The target was a multiubiquitin domain-containing protein with this sequence: MENEKPGKGNDKPGSPGGGNGPKPVTIFVNTIAHQVAKDDISYEDVVHLAYPEGHGGQNPGYTVLYERANGNKAGSLGPGQSVKAKDGMIFDVTPTNLS

The starting design was a minibinder of 83 residues: SSELRKLKAKDMEKEISELEKEGVDTSELLEILEDFSESPPTEEGLEEFRAAIQELLEKNKGNPIVRKTLRRIFASFILPFAQ

The site lay mostly on the target's strands, where hydrophobic Phe28 and Ile90 sat near acidic Glu67 and Asp92 and a loop carrying Asn30 and Thr31. The binder met it mainly with helix 4, whose Phe74, Ile78 and Leu79 gathered around target Phe28 while Arg67 and Arg71 formed salt bridges. From helix 3, binder Arg50 reached target Thr31 and Ile32. All structures and shifts in binding described here were computed, and none was measured.

The first design was Lys68Met + Arg71Leu, both in binder helix 4. Lys68 had only grazed target Glu67, while Arg71 had formed salt bridges with target Glu67 and Asp92. The prediction placed this pair far above the starting design, and it became the current lead, on which the next changes were made. The binder shifted, settling Met68 against target Leu65, Tyr66, Glu67 and Ile90, and Leu71 against target Asn30, Ile90 and Asp92. Binder Gln54 gained a hydrogen bond to target Thr31, and Arg50 moved its own to that residue's backbone. Covering the surface around Ile90 with nonpolar side chains was probably worth more than the lost salt bridges, though neither change can be credited alone.

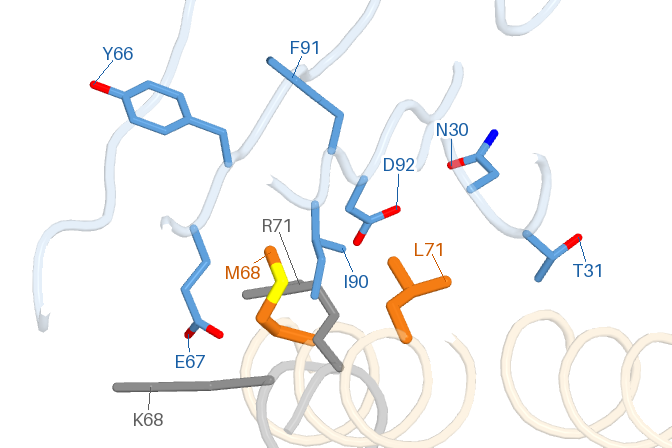
Lys68Met + Arg71Leu, with old side chains in gray, new ones in orange, and target residues including Asn30, Tyr66, Glu67, Ile90 and Asp92 in blue. Dashes in these pictures mark polar contacts in a single prediction; the text counts only contacts that most of the models share.

Met68Lys + Arg72Met restored the original lysine and replaced a helix 4 arginine that had paired with target Glu67 and leaned on Ile90. Met68 had spanned target Leu65 to Glu67 as well as Ile90. According to the model, the pair probably lowered affinity sharply relative to the current lead. The binder moved, and both new side chains merely skimmed the target. Losing nonpolar cover and a salt bridge together was the likely cost.

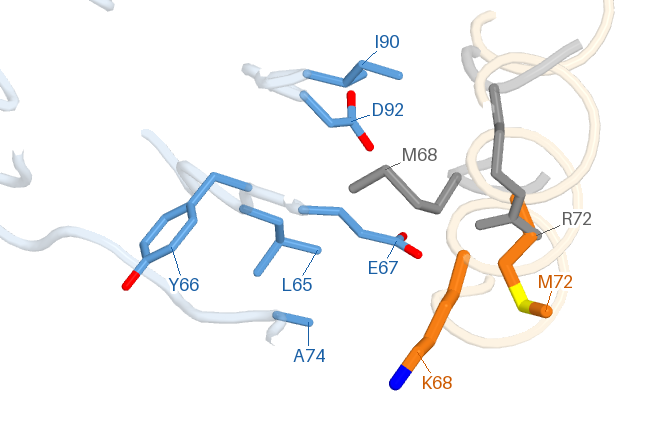
Met68Lys + Arg72Met beside target Leu65, Tyr66, Glu67, Ala74 and Ile90.

Leu57Val + Arg67Glu altered a helix 3 leucine that had brushed target Thr31 and a helix 4 arginine that had formed a salt bridge with target Asp92. When binding was computed, the result was a loss relative to the current lead. Val57 made no lasting contact, and Glu67 put a negative charge beside Asp92. Binder Lys61 took over the salt bridge and hydrogen-bonded to target Thr94, which may have softened the repulsion without making up for both changes.

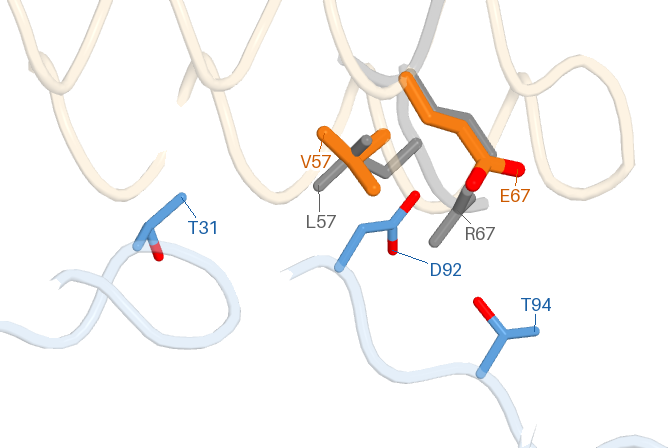
Leu57Val + Arg67Glu with target Thr31, Asp92 and Thr94.

Arg50Met + Leu79Met involved both contacting helices. Arg50 had rested on target Thr31 and hydrogen-bonded to its backbone, and Leu79 had lain against target Phe28. If tested, this design would be expected to come out behind the current lead. Met79 spread across target Thr26, Phe28, Asp87 and Gly88, but Met50 scarcely reached the target. A methionine side chain cannot donate the hydrogen bond that arginine did, and the wider packing at position 79 apparently did not compensate.

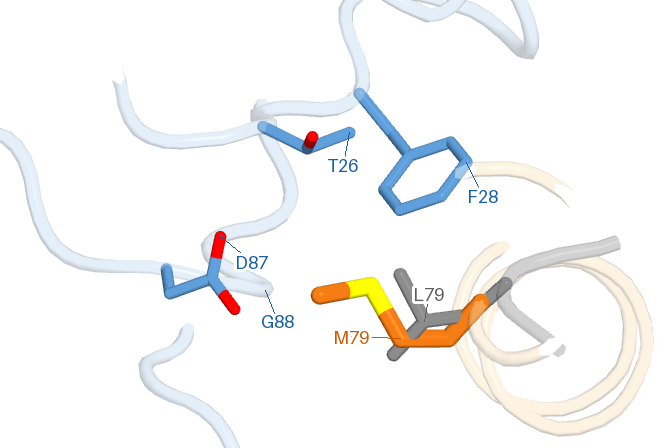
Leu79Met among target Thr26, Phe28, Asp87 and Gly88.

Arg67His + Met68Phe put rings in place of the arginine paired with target Asp92 and the methionine lying across target Leu65, Tyr66, Glu67 and Ile90. The prediction read as a probable loss in affinity against the current lead. His67 hydrogen-bonded to Asp92, while Phe68 lay on target Leu65 and Ala74. In the shifted complex, neither Phe68 nor binder Leu71 covered target Ile90. A rigid ring may follow this surface less well than flexible methionine, although the missing salt bridge could also have mattered.

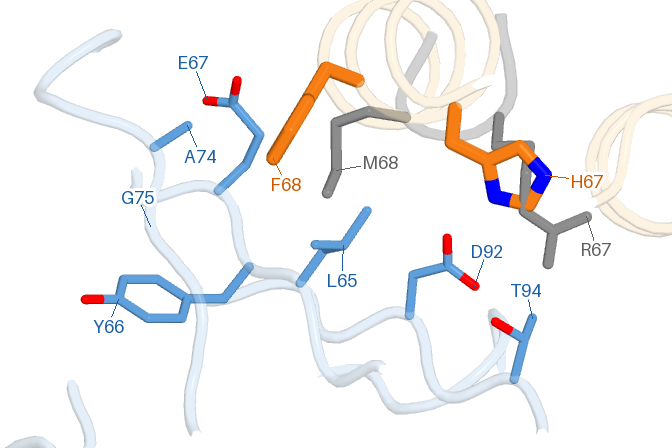
Arg67His + Met68Phe near target Leu65, Tyr66, Glu67, Ala74 and Asp92.

Ala75Leu enlarged a small helix 4 residue that had nestled against target Phe28 and Ile90. Computed binding put it below the current lead. Leu75 touched the same target residues, and binder Arg72 added packing against target Glu67, so the contacts showed no obvious defect. Alanine may already have filled the space between the helix and the strands, leaving little room for a larger side chain.

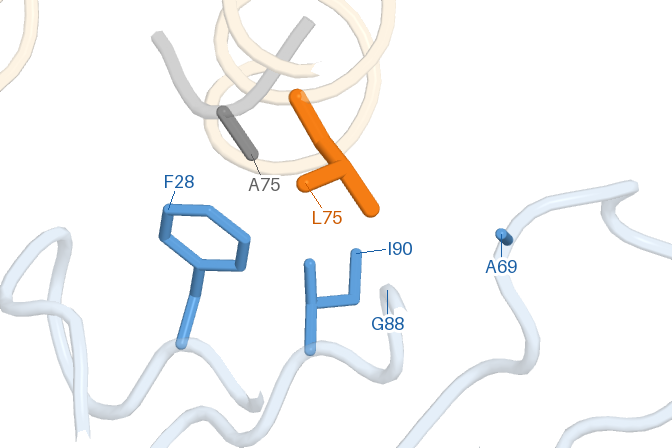
Ala75Leu facing target Phe28, Ala69, Gly88 and Ile90.

Arg50Asn + Phe74Gln placed amides at two binder positions, in helices 3 and 4, that had both pressed on target Thr31. The model indicated that affinity probably fell far below that of the current lead. Gln74 still touched Thr31, but Asn50 had no stable contact, and the hydrogen bond to the target backbone was gone. Asparagine was probably too short to span the gap, and removing the aromatic ring at position 74 may have added to the cost.

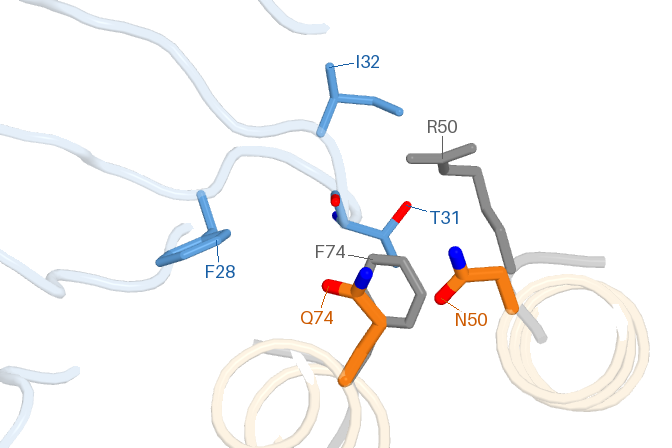
Arg50Asn + Phe74Gln around target Phe28, Thr31 and Ile32.

Arg50Pro + Gln83Met changed the arginine bonded to the backbone of target Thr31, along with the binder's terminal residue, which had no regular partner. The computed result was a large loss relative to the current lead. Neither new residue engaged the target. Proline lacks arginine's reach and hydrogen-bond donors and can distort a helix, making it the likelier cause, though the two changes were not separated.

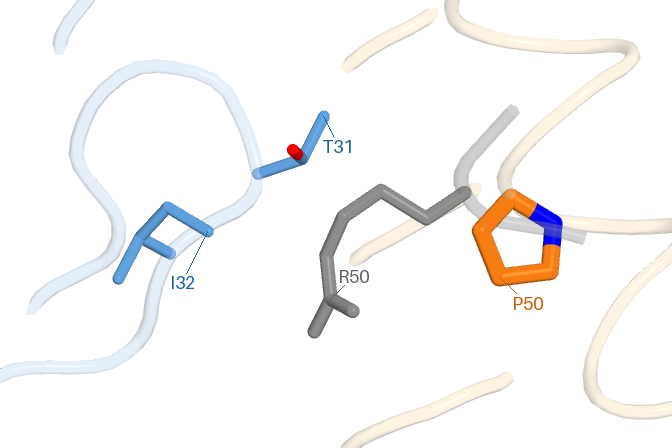
Arg50Pro opposite target Thr31 and Ile32.

Arg67Lys exchanged one positive side chain for another where helix 4 had packed against target Asp92 and formed a salt bridge with it. This design was predicted to finish far behind the current lead. Lys67 kept the bridge and added a hydrogen bond to target Thr94, but no longer packed against Asp92. Elsewhere, binder Arg50 lost its bond to target Thr31, Leu71 left target Asn30, and Arg72 left target Ile90. Charge alone thus seemed insufficient, and arginine's broad, flat end may have helped seat the whole interface. The contacts did not explain why the designs with glutamate or histidine here lost less.

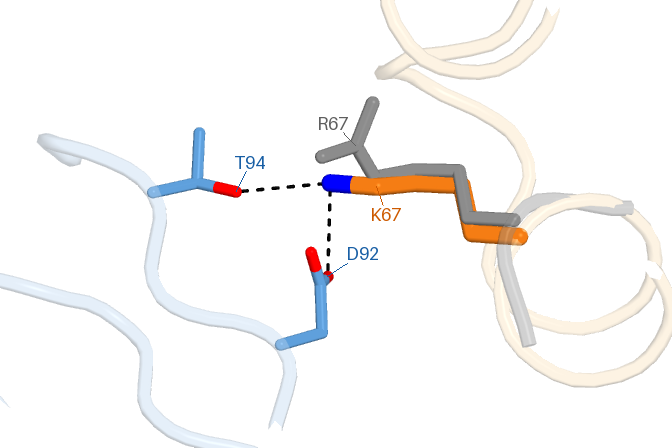
Arg67Lys with target Asp92 and Thr94.

Lys61His lay in the binder loop between helices 3 and 4, where the lysine had held no persistent contact in the current lead. The prediction suggested no real difference in affinity, and the change was not kept. His61 also stayed clear of the target, although binder Gln54 gained packing on target Thr31. This loop side chain probably contributed little in either form.

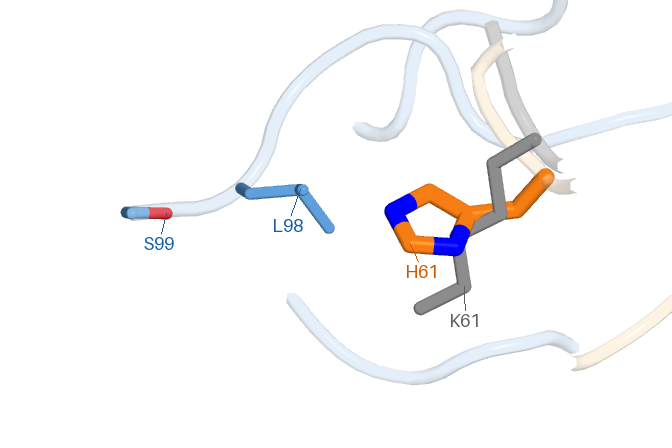
Lys61His with target Leu98 and Ser99.

Met68Tyr + Arg72His replaced two helix 4 residues that had both contacted target Glu67 and Ile90, the arginine supplying a salt bridge. Modelling ranked the design far below the current lead. Tyr68 lay on target Leu65 and Ala74 and hydrogen-bonded to the backbones of Tyr66 and Gly75, while His72 hydrogen-bonded to target Glu67. Neither touched Ile90, and in the shifted complex binder Ala75 came off target Phe28 and Arg50 lost its backbone bond. The added hydrogen bonds apparently could not repay the lost packing and salt bridge.

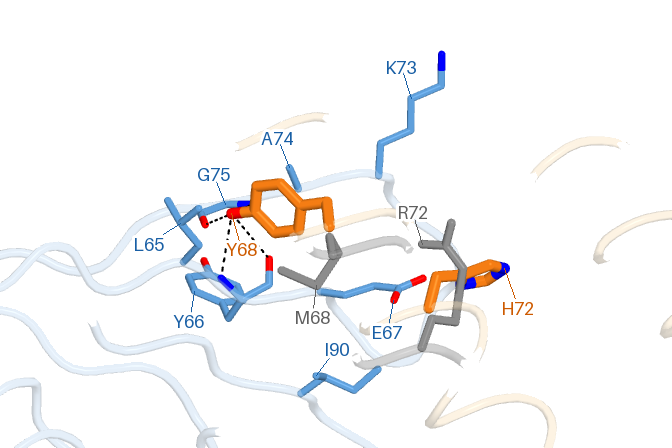
Met68Tyr + Arg72His beside target Leu65, Tyr66, Glu67, Ala74, Gly75 and Ile90.

Ser2Lys added a charge in binder helix 1, where the serine had not engaged the target. By the model's estimate, it probably left affinity unaltered, and the current lead was retained. Lys2 found no partner either, as would be expected for a position away from the interface.

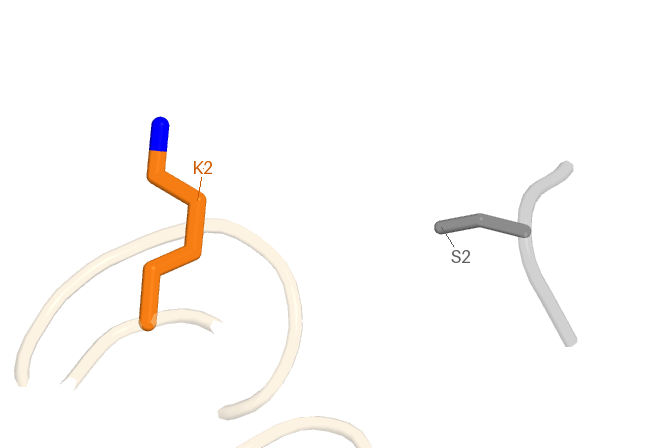
Ser2Lys, with the old binder overlaid on the new pose and no target residue near enough to draw.

Leu57Ala trimmed the helix 3 leucine that had made only glancing contact with target Thr31. Predicted binding showed a loss relative to the current lead. Ala57 fell out of contact, while binder Ile53 gained packing on target Thr31 and Phe74 on target Phe28. These contacts did not readily explain the loss. Leucine may have supported the binder's own helices, which would also fit the earlier design containing valine here.

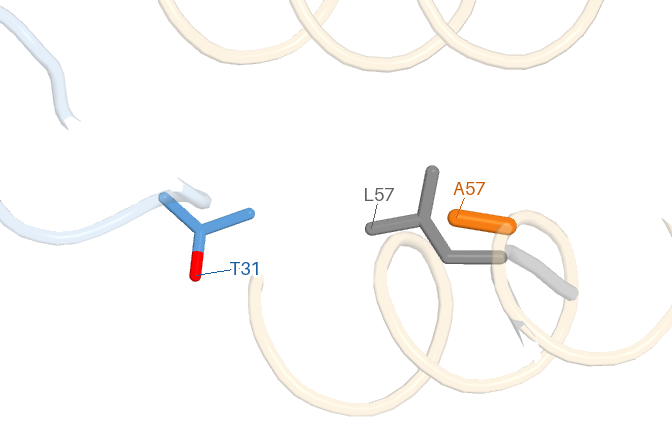
Leu57Ala near target Thr31.

Lys61Gly + Met68Lys changed a loop residue with no target partner and the helix 4 methionine that had covered target Leu65, Tyr66, Glu67 and Ile90. In a test, the pair would be expected to trail the current lead by a wide margin. The binder could not be placed reliably on the target, so no new contacts could be assigned. A charge in place of methionine's nonpolar tip was a plausible cause, but glycine may also have loosened the loop.

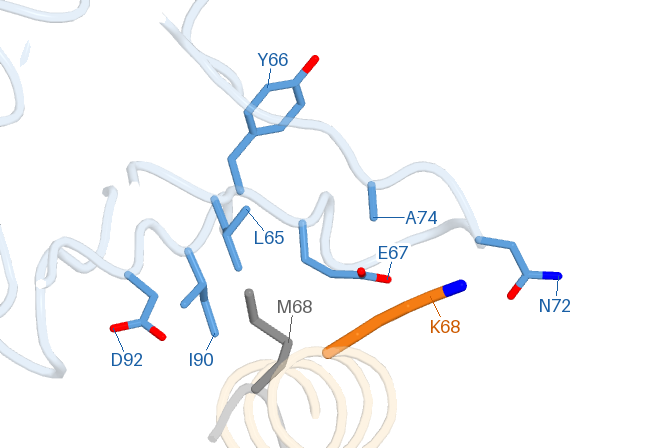
Met68Lys with target residues including Leu65, Tyr66, Glu67 and Ile90.

Pro64Arg + Ala75Pro removed a proline near the start of helix 4 and introduced one further along. Pro64 had lightly touched target Leu65, and Ala75 had sat on target Phe28 and Ile90. The modelled outcome was a probable steep loss in affinity from the current lead. Arg64 packed against Leu65, but Pro75 kept only Phe28, and binder Arg50 and Ile78 lost their packing on target Thr31 and Phe28, respectively. A proline within a helix breaks its backbone hydrogen bonding, so it may have distorted the main binding surface.

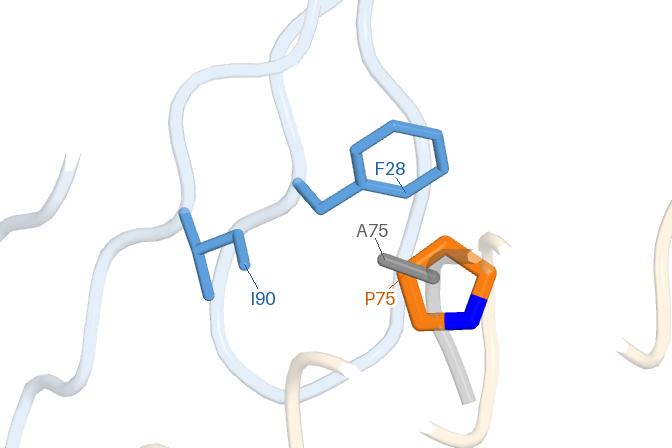
Ala75Pro facing target Phe28 and Ile90.

Ile78Ala shortened a helix 4 side chain that had rested on target Phe28. The prediction placed it above the current lead, and it was carried forward alongside Lys68Met + Arg71Leu. Ala78 still touched Phe28. Binder Gln54 gained a hydrogen bond to the backbone of target Asn30, and both Gln54 and Leu71 now packed against target Thr31. The smaller side chain probably let the binder settle more snugly, and alanine's preference for helices may have helped.

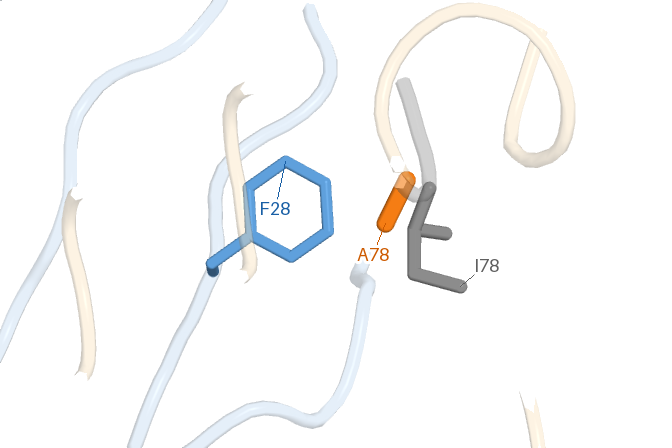
Ile78Ala against target Phe28.

Ala82Met lengthened a residue at the end of helix 4 whose backbone had hydrogen-bonded to target Gln35. Per the model, it probably left affinity far lower than in the new lead. Met82 reached target Phe28 and Ala33, but the hydrogen bond disappeared, as did the packing of binder Gln54 on target Thr31 and of Leu79 on target Gly88. The added bulk seemed to buy local contact at the expense of the wider fit.

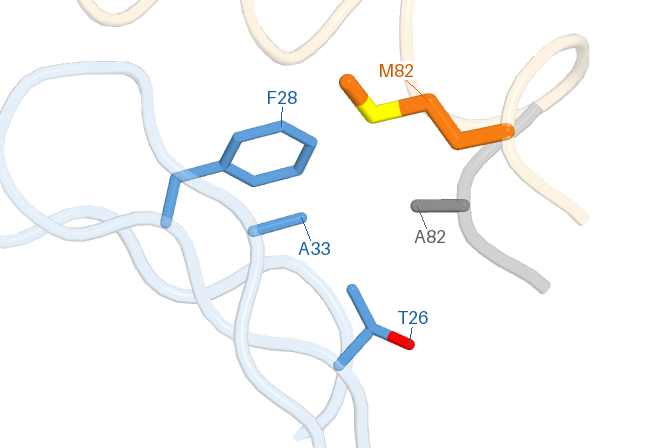
Ala82Met near target Thr26, Phe28 and Ala33.

Arg50Gln + Ala78Asp replaced the arginine that had bonded to the backbone of target Thr31 and lain along Thr31 and Ile32, together with the alanine on target Phe28. The calculation returned a large loss in binding relative to the current lead. Gln50 hydrogen-bonded to both the backbone and side chain of Thr31 but lacked arginine's packing, and Asp78 made no lasting contact. The binder's hydrogen bonds to target Asn30 and Gln35 also vanished. A carboxylate is costly to bury against a nonpolar ring, which may have unseated this end of the helix, though either change could have contributed.

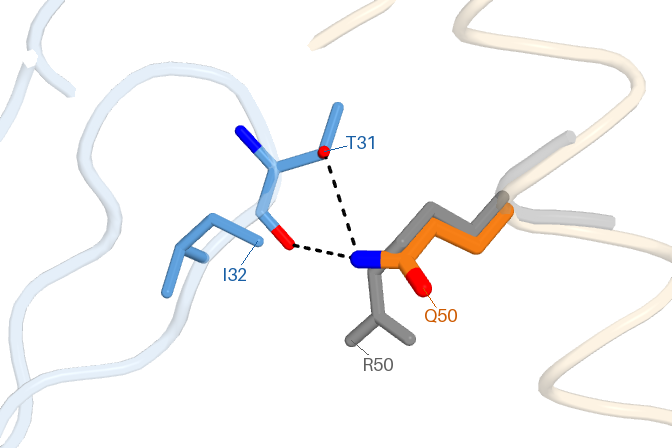
Arg50Gln beside target Thr31 and Ile32.

Phe81His changed a helix 4 residue that had no sustained contact with the target. It was predicted to come out far behind the current lead. His81 made no contact either, yet binder Leu79 lost its packing on target Gly88 and Ala82 its hydrogen bond to target Gln35. The effect was presumably indirect, with phenylalanine helping to hold the end of the helix in position.

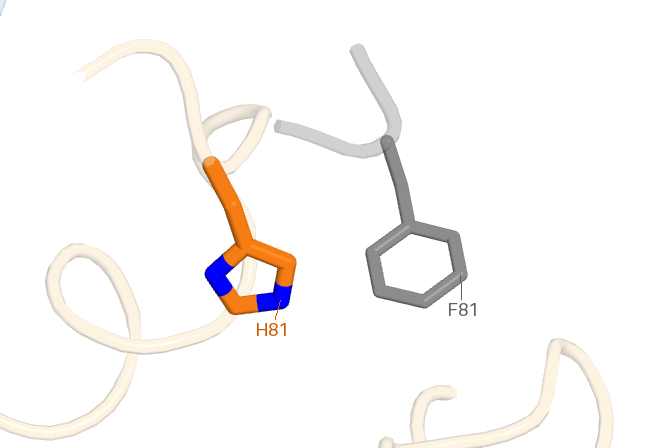
Phe81His, with the old binder overlaid on the new pose and no target residue within drawing range.

The best design overall was Lys68Met + Arg71Leu + Ile78Ala, which had a confidently modelled interface and was predicted to bind far better than the start. Its sequence was: SSELRKLKAKDMEKEISELEKEGVDTSELLEILEDFSESPPTEEGLEEFRAAIQELLEKNKGNPIVRMTLLRIFASFALPFAQ

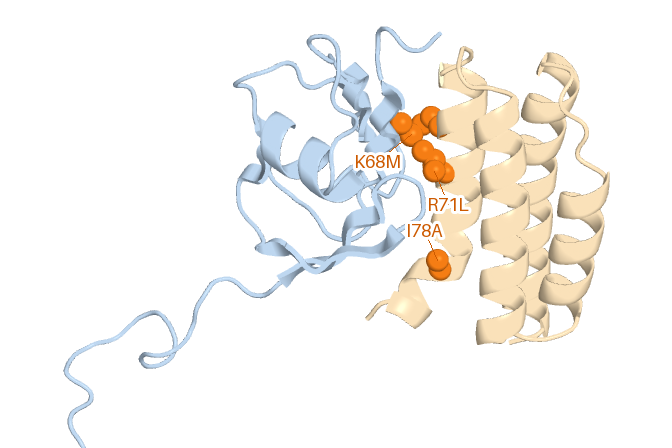
The whole final complex, with the target in pale blue, the binder in pale orange, and the side chains of Lys68Met + Arg71Leu + Ile78Ala as orange spheres.

For this target, the predictions favored a helix laying a close-fitting nonpolar face across target Phe28 and Ile90. Around Ile90, that meant binder Met68 and Leu71, which arrived together, while designs with lysine or an aromatic ring at position 68 fared worse. Toward target Phe28, it meant alanine at binder positions 75, 78 and 82, flanked by the larger Phe74 and Leu79. Around this face, the favored polar contacts were binder Arg67 with target Asp92, Arg72 with target Glu67, and Arg50 and Gln54 with the target's Asn30 and Thr31 loop. Every design replacing one of those arginines lost ground, although only position 67 was changed alone.

The predictions disfavored extra bulk at the three alanines, along with designs that put proline inside the contacting helices or an acid beside target Asp92 or Phe28. They also favored keeping binder Leu57 and Phe81, large hydrophobic residues that seemed to support the interface while making little or no contact with the target.